Mutating a nanobody against a Phytophthora PH domain-containing protein

The surface covered by the nanobody was a patch of strands and adjoining loops on a PH domain-containing protein from Phytophthora, possibly a single domain of the full protein. The structures were computed, and every verdict on binding was a prediction of interface quality that no experiment had checked. Residues were numbered sequentially along each chain, rather than by an antibody scheme.

Target sequence: MEGYLEKQSSENPKLWKKRWFVMQESKLFYYKSQGDVKEQKPTDDTCCGVISMENIESVTTAKDFGVAAFQIRMESRRYVLRAESKDMMHEWLFNFQKSIANIVSALSRSQVCVRLSFNGIVCD

Starting nanobody: DVQLQASGGGSVQAGGSLRLSCVASQNILFFDSMGWYRQVPGSQRERVALISDSAPHYAGSVEGRFTISRDNAKNSIYLQMNNLKPEDSAVYYCRAEGDDDYWGQGTQVTVSS

In silico complex, binder last:
């Protein structure tokens, strides 16, 4: 899955930055624009950041930031993201669930337990 | 204003090691990513290593020889460069991706054969 999301700035929480997000394999890549995507590798000089799905603790709605806002929680930080619509937010949440479920299936062979919720994804 | 200070460059013989440091003037967890770039005169600047919210990533030409690391308490990233080759000679820059693109001043690395 890929598309534009607004990402809350950690430097200035009142600032929202438009980013092109690409979910591929077990990684989430983001770029300043769609035209900046090259080989979808972290070594691409246009890649702003990379999030490994296995490092995500939860993906939940973020109603305080709007009806189409959701958050990705990791041990070290939190991403607050905003889709164009509530329907697009739900599509992103579904794709996060799908990607995490694939990781959970692989991890269950290594005896790791996780929990999932309908309003977001929780891994413990 | 965000400032990045790069240091640790110098001259070394092939097979040697150097460690570069980059200190940020703010909490580095506020950036999307940080990385090391290098440039040889007449060429484009290339990304050598990236640290973000995943395992560190490297250019193929340096993988296995270079290690990027992060010390959040010191607002710093490092580049440990082992088994240096003459083709590693370049000006090395640290970069932070945030609200803007933040660049450190370059530090020269010279590897003699």
């Amino acid at each position: 899955m890929e598309g534009y999301l607004e990402k809350q700035s950690s430097e200035n929480p009142k600032l929202w930055k438009k980013r092109w997000f690409v979910m591929q394999e077990s990684k989430l890549f983001y770029y300043k624009s769609q035209g900046d995507v090259k080989e979808q590798k972290p070594t691409d000089d246009t890649c702003c950041g990379v999030i490994s799905m296995e490092n995500i603790e939860s993906v939940t709605t973020a109603k305080d930031f709007g009806v189409a806002a959701f958050q990705i929680r990791m041990e070290s930080r939190r991403y607050v993201l905003r889709a164009e619509s509530k329907d697009m937010m739900h599509e992103w949440l579904f794709n996060f669930q799908k990607s995490i479920a694939n990781i959970v299936s692989a991890l269950s062979r290594s005896q790791v337990c996780v929990r999932l919720s309908f309003n977001g994804i929780v891994c413990d | 204003d965000v400032q990045l200070q790069a240091s640790g460059g110098g001259s070394v013989q092939a097979g040697g090691s150097l460690r570069l440091s980059c200190v940020a003037s703010q909490n580095i967890l506020f950036f999307d990513s940080m990385g090391w770039y290098r440039q040889v005169p007449g060429s484009q600047r290339e990304r050598v290593a990236l640290i973000s919210d995943s395992a560190p990533h490297y250019a193929g030409s340096v993988e296995g020889r270079f290690t990027i690391s992060r010390d959040n308490a010191k607002n710093s990233i490092y580049l440990q460069m082992n088994n240096l080759k003459p083709e590693d000679s370049a000006v090395y820059y640290c970069r932070a991706e945030g609200d803007d693109d933040y660049w450190g001043q370059g530090t020269q690395v010279t590897v003699s054969s």

On the target, Lys7, Lys17, Arg19, Lys32 and Arg77 supplied positive charge, with acidic Glu11 on a nearby loop. The stretch from Pro42 to Ser52 offered exposed backbone and small side chains. In each round, a script mutated the template, meaning the best design up to that point, and the variant was compared with it.

Round 1 combined p.Ser33Phe in CDR1 with p.Tyr102Val in CDR3. Ser33 had hydrogen-bonded to the backbone of target Cys48, and Tyr102 to target Glu11. Of the two designs, the template was predicted to be the better binder by far. The variant had no reliable placement on the target. Both hydroxyls were gone, and a phenyl ring may have crowded the target backbone, but the two effects could not be separated.

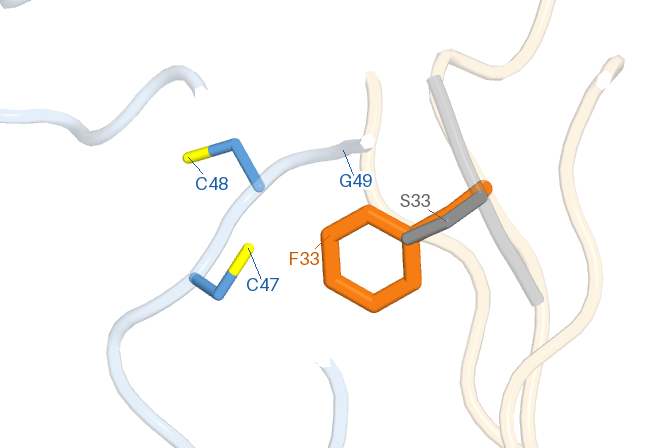
The p.Ser33Phe site by target Cys47, Cys48 and Gly49, with the old side chain gray, the new one orange and target residues blue. Only one of the repeated predictions is pictured each time, with dashes for its possible hydrogen bonds; the discussion ignores those that don't recur across predictions.

Round 2 tested p.Asp32Ser in CDR1. Asp32 had formed salt bridges with target Lys7, Lys17 and Arg19, and had hydrogen-bonded to and rested against Tyr30. The mutation made the binder much less sticky in the prediction. No convincing complex emerged, probably because a short, neutral serine could not balance that cluster of positive charges.

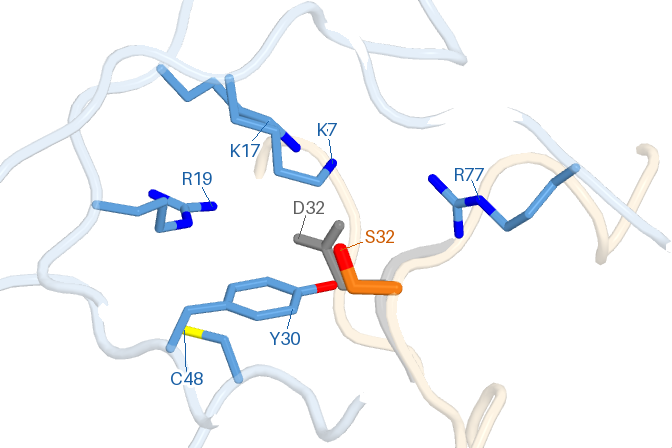
The p.Asp32Ser variant laid onto the earlier pose, with target Lys7, Lys17, Arg19 and Tyr30.

Round 3 introduced p.Asp53Thr in CDR2. Asp53 had paired its backbone with target Val50 and Ser52, lain against Ile51, Met74 and Tyr79, bridged to Arg77 and hydrogen-bonded to Tyr79. With threonine, the modelled hold loosened. Thr53 still touched Met74, Arg77 and Tyr79 and kept the Tyr79 bond, but the salt bridge and backbone pairing disappeared. The missing charge or the branched shape may have been responsible.

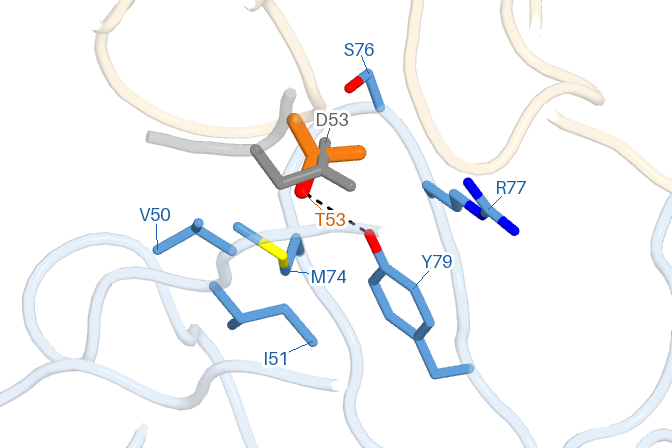
The p.Asp53Thr site with target Val50, Ile51, Met74, Arg77 and Tyr79.

Round 4 paired p.Asp32Gln with p.Ser33Phe, replacing the aspartate in the target's basic cluster and the serine bonded to its Cys48 backbone. The variant was expected to lose a great deal of affinity. Its position on the target was unresolved. Glutamine could form hydrogen bonds but no salt bridges, which fitted round 2, although Phe33 may also have contributed.

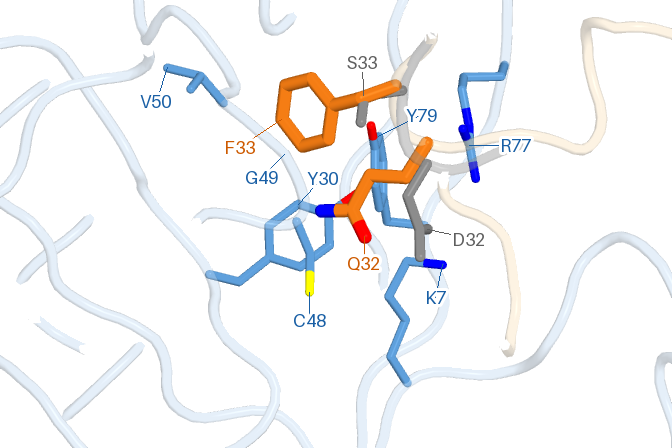
The p.Asp32Gln and p.Ser33Phe variant laid onto the earlier pose, with target Lys7, Tyr30, Cys48 and Arg77.

Round 5 tested p.Glu97Val in CDR3, where the glutamate had leaned on target Cys48 without forming a salt bridge. Between template and variant, the prediction strongly favored the variant. Val97 also sat against Cys48, and the backbone of binder Gly98 gained a hydrogen bond to target Arg19, while binder Asp53 lost its backbone pairing and its Ile51 contact. A compact hydrophobic group probably suited the cysteine better than a partly buried, unpaired charge. This variant became the template.

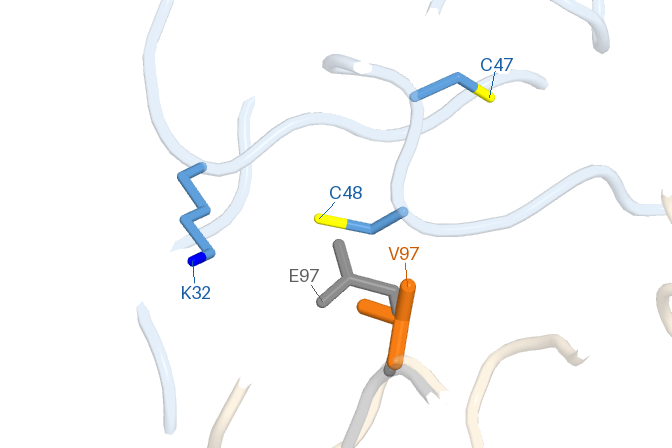
The p.Glu97Val site with target Lys32, Cys47 and Cys48.

Round 6 combined p.Phe30Leu in CDR1 with p.His57Tyr in CDR2. Phe30 had rested on target Ser10 and Glu11, and His57 on target Pro42. Together they rendered the binder stickier in the model. Leu30 kept the same partners, whereas Tyr57 spread across target Lys27, Pro42 and Val50 and hydrogen-bonded to target Ser52. The longer reach of tyrosine was a plausible explanation, though neither mutation was tested alone. Both were carried forward.

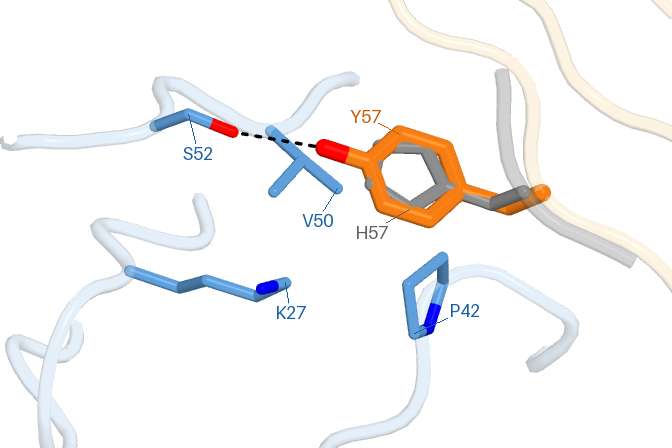
The p.His57Tyr site with target Lys27, Pro42, Val50 and Ser52.

Round 7 introduced p.Asp101His in CDR3, replacing the salt-bridge partner of target Lys32. The computed hold on the target loosened sharply. His101 touched and hydrogen-bonded to Lys32, but binder Leu30 left its target loop and binder Asp32 lost target Arg19. A largely neutral ring seemed a poor substitute for a carboxylate, especially with binder Arg95, another positive charge, also close to Lys32.

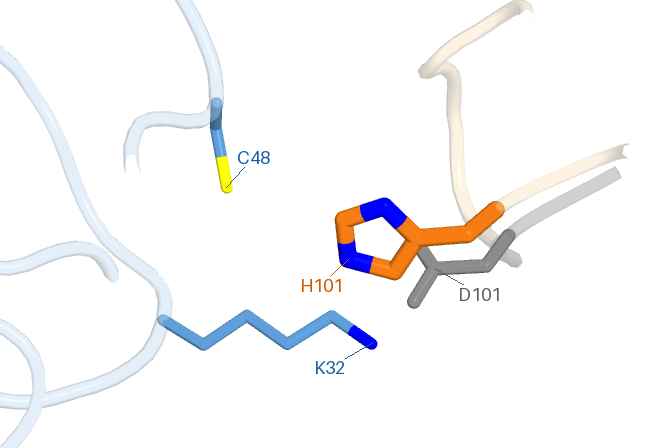
The p.Asp101His site with target Lys32 and Cys48.

Round 8 tested p.Ser52Tyr in CDR2. The binder's Ser52 had touched target Val50 and hydrogen-bonded to its backbone. This variant was predicted to lose affinity. Tyr52 lay against target Pro42, Gly49 and Val50 and bonded to the Pro42 backbone instead, while binder Arg47 gave up its own Pro42 bond and gained one to Thr43. The large ring apparently disturbed a network in which serine had fitted well.

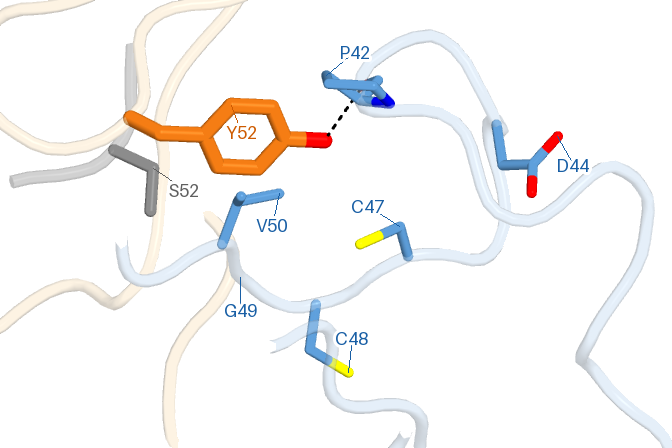
The p.Ser52Tyr site with target Pro42, Gly49 and Val50.

Round 9 paired p.Leu30Pro with p.Asp99Glu in CDR3. Leu30 had touched target Ser10 and Glu11. Asp99 had hydrogen-bonded to target Ser9, bridged to Lys17, and rested on Glu11 with a backbone bond despite their like charges. The template was the better predicted binder by a wide margin. Pro30 kept its contacts, but Glu99 retained only those with Glu11, and binder Gln26 and Tyr102 lost their bonds to that residue. The longer acid may have missed its favorable partners, or proline may have distorted CDR1.

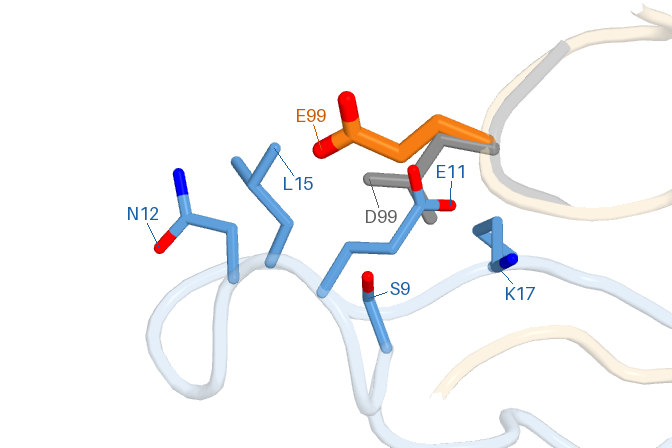
The p.Asp99Glu site with target Ser9, Glu11 and Lys17.

Round 10 combined p.Asp32Gln with p.Tyr57Trp. Asp32 had engaged the target's basic cluster, and Tyr57 its Lys27, Pro42, Val50 and Ser52. The pair left the binder far less sticky in the prediction. No dependable binding arrangement was found, as with every earlier removal of the charge at position 32, so little could be learned about tryptophan.

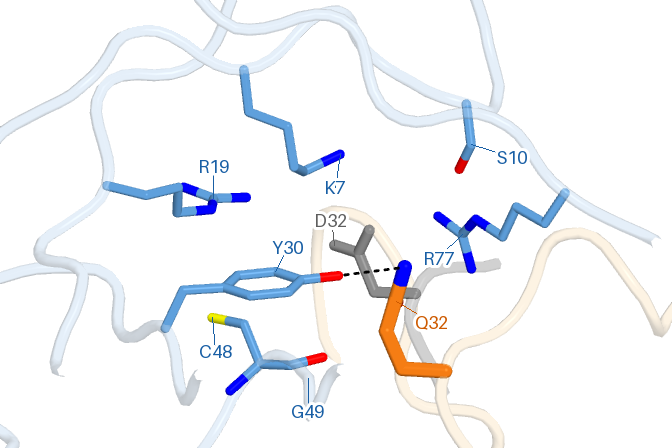
The p.Asp32Gln site with target Lys7, Arg19, Tyr30 and Arg77.

Round 11 tested p.Leu50Ser in CDR2, where leucine had sat against target Pro42. The modelled grip weakened greatly. Ser50 only grazed the proline, binder Ser52 and Tyr57 no longer pressed on target Val50, and binder Asp32 lost target Arg19. Leucine probably both covered the nonpolar proline ring and supported the neighboring contacts.

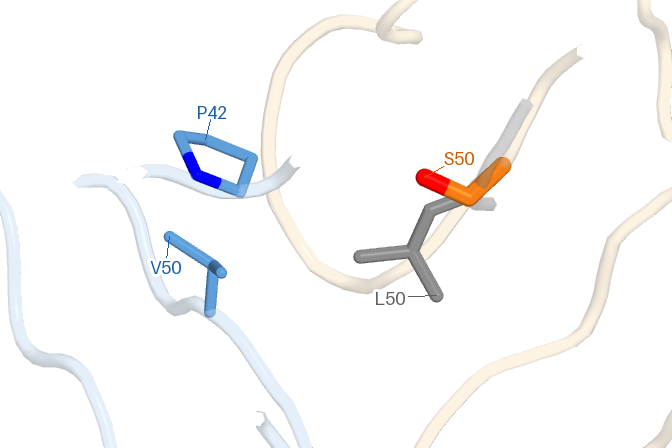
The p.Leu50Ser site with target Pro42 and Val50.

Round 12 brought together p.Tyr57Val and p.Gly98Asn. Tyr57 had spanned target Lys27, Pro42, Val50 and Ser52, and the Gly98 backbone had bonded to target Lys17 and Arg19. A large loss of affinity was predicted. Val57 reached only target Thr43, while Asn98 kept the Arg19 bond, lost Lys17 and touched Glu11. Binder Gln26 and Leu30 also came away from the Glu11 loop. Lost aromatic coverage, crowding at the former glycine, or both could have explained the result.

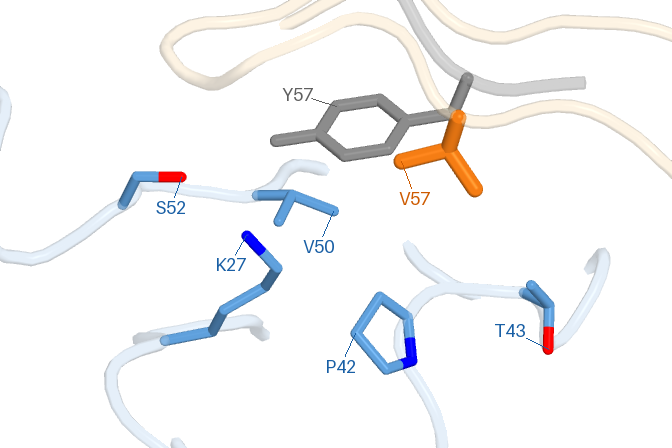
The p.Tyr57Val site with target Lys27, Pro42, Thr43, Val50 and Ser52.

Round 13 tested p.Tyr58Asn in CDR2, where tyrosine had only brushed target Thr43. Neither template nor variant was clearly the better predicted binder. Asn58 was just as marginal a contact, suggesting that the interface did not depend on this ring. The template was kept.

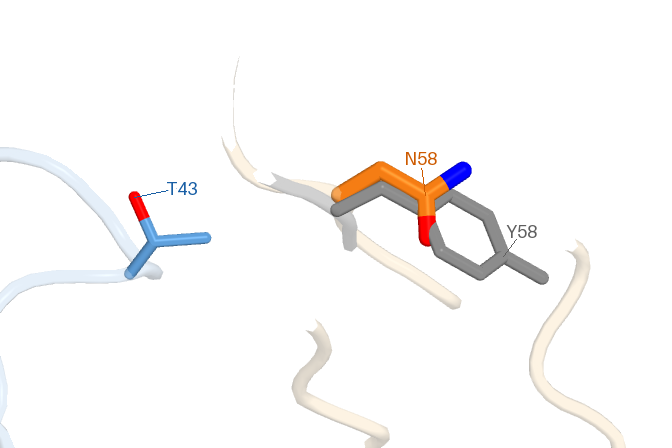
The p.Tyr58Asn site with target Thr43.

Round 14 combined p.Ala55Tyr in CDR2 with p.Tyr102Trp. Ala55 had scarcely reached target Ser52, and Tyr102 had hydrogen-bonded to target Glu11. The binder came out about as sticky as before in the model. Tyr55 touched and hydrogen-bonded to target Asn55, while Trp102 made no lasting contact. A gain may have offset a loss, or both positions may have mattered little. Neither mutation was kept.

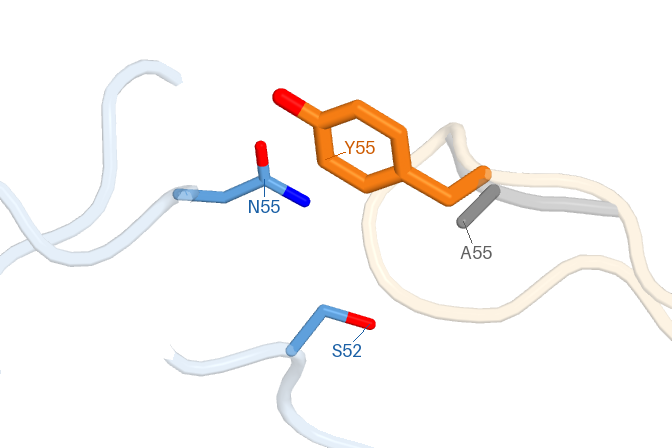
The p.Ala55Tyr site with target Ser52 and Asn55.

Round 15 paired p.Ser33Arg with p.Tyr102Arg, replacing the hydroxyls bonded to the target's Cys48 backbone and Glu11. The predicted hold slackened greatly. Arg33 bonded to the backbone of target Pro42, Asp44 and Cys47, and Arg102 bridged to Glu11, but the nanobody shifted. Binder Gln26, Phe31 and Asp32 lost bonds to target Glu11, Arg77 and Arg19, respectively. Extra bulk and positive charge near a basic surface may have outweighed the new bonds.

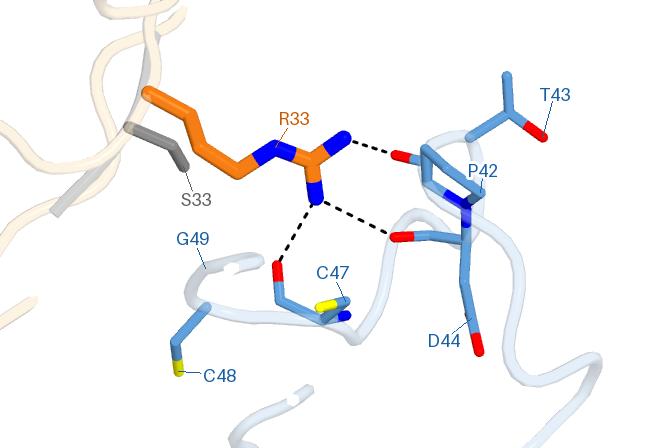
The p.Ser33Arg site with target Pro42, Asp44, Cys47 and Cys48.

Round 16 tested p.Asp99Tyr, replacing the aspartate that had engaged target Ser9, Glu11 and Lys17. The variant was expected to lose affinity. Tyr99 kept the backbone bond to Glu11 and lay on target Leu15 and Lys17, and binder Asp100 took over the Lys17 salt bridge. However, the Ser9 bond vanished, as did the bonds from binder Asp32 to target Arg19 and Tyr30. Together with round 9, this suggested that both the length and the charge of aspartate suited the site.

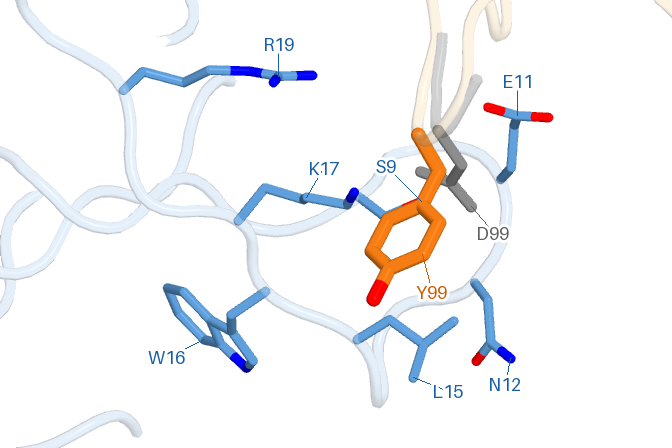
The p.Asp99Tyr site with target Ser9, Glu11, Leu15 and Lys17.

Round 17 introduced p.Val97Ala, shortening the side chain that had rested on target Cys48. Of the two, the template was the better binder in the prediction. Ala97 hardly reached the cysteine, and binder Asp99 lost its bridge to target Lys17. Valine therefore seemed to contribute by filling space as well as by being uncharged.

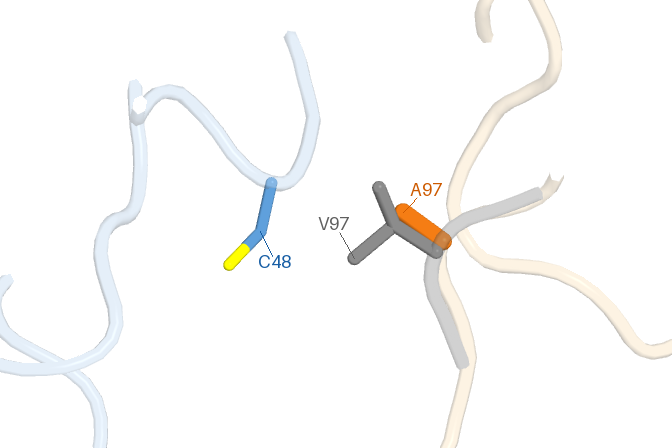
The p.Val97Ala site with target Cys48.

Round 18 combined p.Leu30Met with p.Phe31Pro in CDR1. Leu30 had touched target Ser10 and Glu11, and the Phe31 backbone had bonded to target Arg77. The mutations reduced the binder's computed stickiness. Met30 contacted Ser10 and Arg77 and gained a backbone bond to Ser10, but Pro31 only skimmed those residues, and binder Gln26 lost target Glu11. Proline may have bent the loop away from Arg77, although methionine's share was unknown.

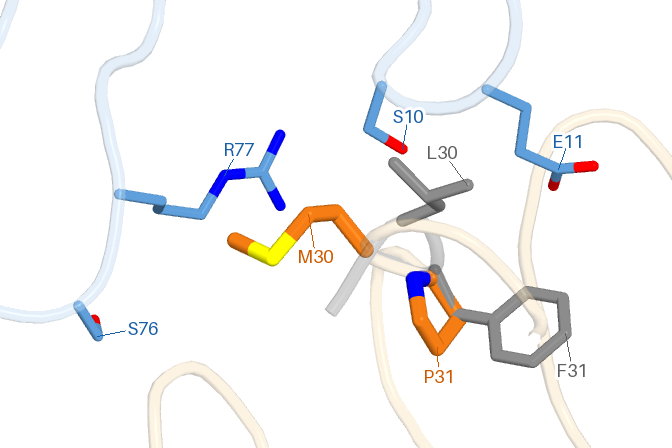
The p.Leu30Met and p.Phe31Pro sites with target Ser10, Glu11 and Arg77.

Round 19 paired p.Tyr58Val with p.Asp100Tyr in CDR3. Tyr58 had grazed target Thr43, and Asp100 had made no consistent contact. The modelled hold tightened. Val58 still only grazed Thr43 and Tyr100 had no stable partner, so their own contacts did not explain the gain. Elsewhere, binder Tyr37 bonded to the backbone of target Asp45 and binder Ala59 settled on Thr43, while Leu30 left Glu11. Both mutations were kept.

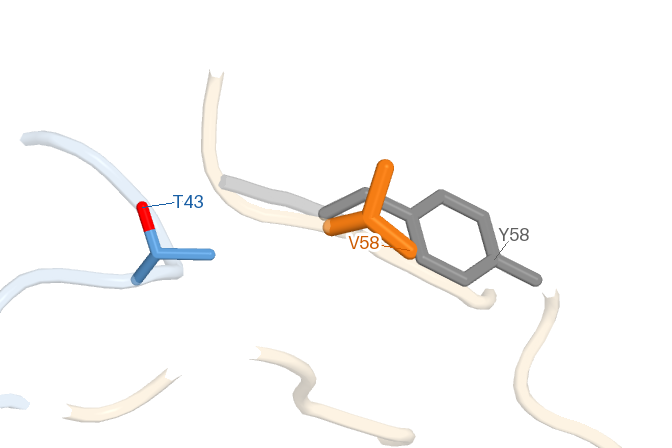
The p.Tyr58Val site with target Thr43.

The round 19 variant was the best design overall, carrying p.Phe30Leu, p.His57Tyr, p.Tyr58Val, p.Glu97Val and p.Asp100Tyr. Its interface was modelled with confidence, and it was predicted to bind far better than the starting nanobody.

Final nanobody: DVQLQASGGGSVQAGGSLRLSCVASQNILLFDSMGWYRQVPGSQRERVALISDSAPYVAGSVEGRFTISRDNAKNSIYLQMNNLKPEDSAVYYCRAVGDYDYWGQGTQVTVSS

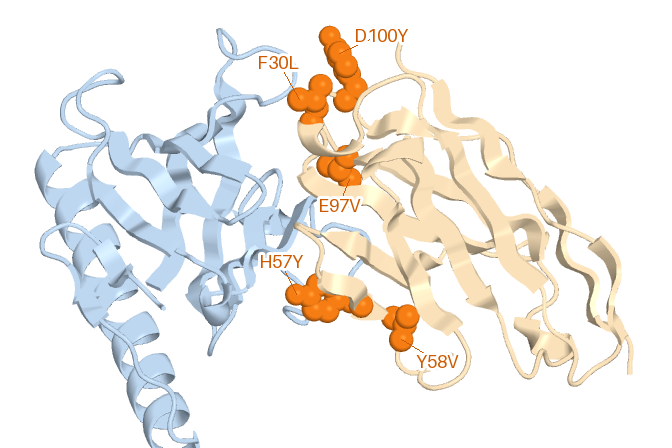
The final complex, with the target pale blue, the binder pale orange and side chains that differ from the start as orange spheres.

Against this target, the predictions favored short acids facing the basic residues. Binder Asp32 was the clearest case, ending up bridged to target Lys7, Lys17, Arg19 and Arg77. Binder Asp101 suited target Lys32, and binder Asp99 suited target Ser9 and Lys17. Aspartate was also preferred to threonine at binder position 53, though it finished with only packing contacts to target Met74 and Tyr79.

Along the target's Pro42 to Ser52 stretch, the predictions favored closely fitted side chains: hydrophobic binder Val97 on Cys48 and Leu50 on Pro42, and a small hydroxyl at binder position 52 for the Val50 backbone. Framework Arg47 bonded to the same stretch but was never varied. Evidence from paired mutations also pointed to a tyrosine at binder position 57, serine at 33 and glycine at 98, while 55, 58, 100 and 102 appeared more tolerant. The changes to avoid, on these predictions, were neutralizing the paired acids, shrinking the hydrophobic contacts, putting bulky residues at 33 or 52, and possibly placing proline in CDR1.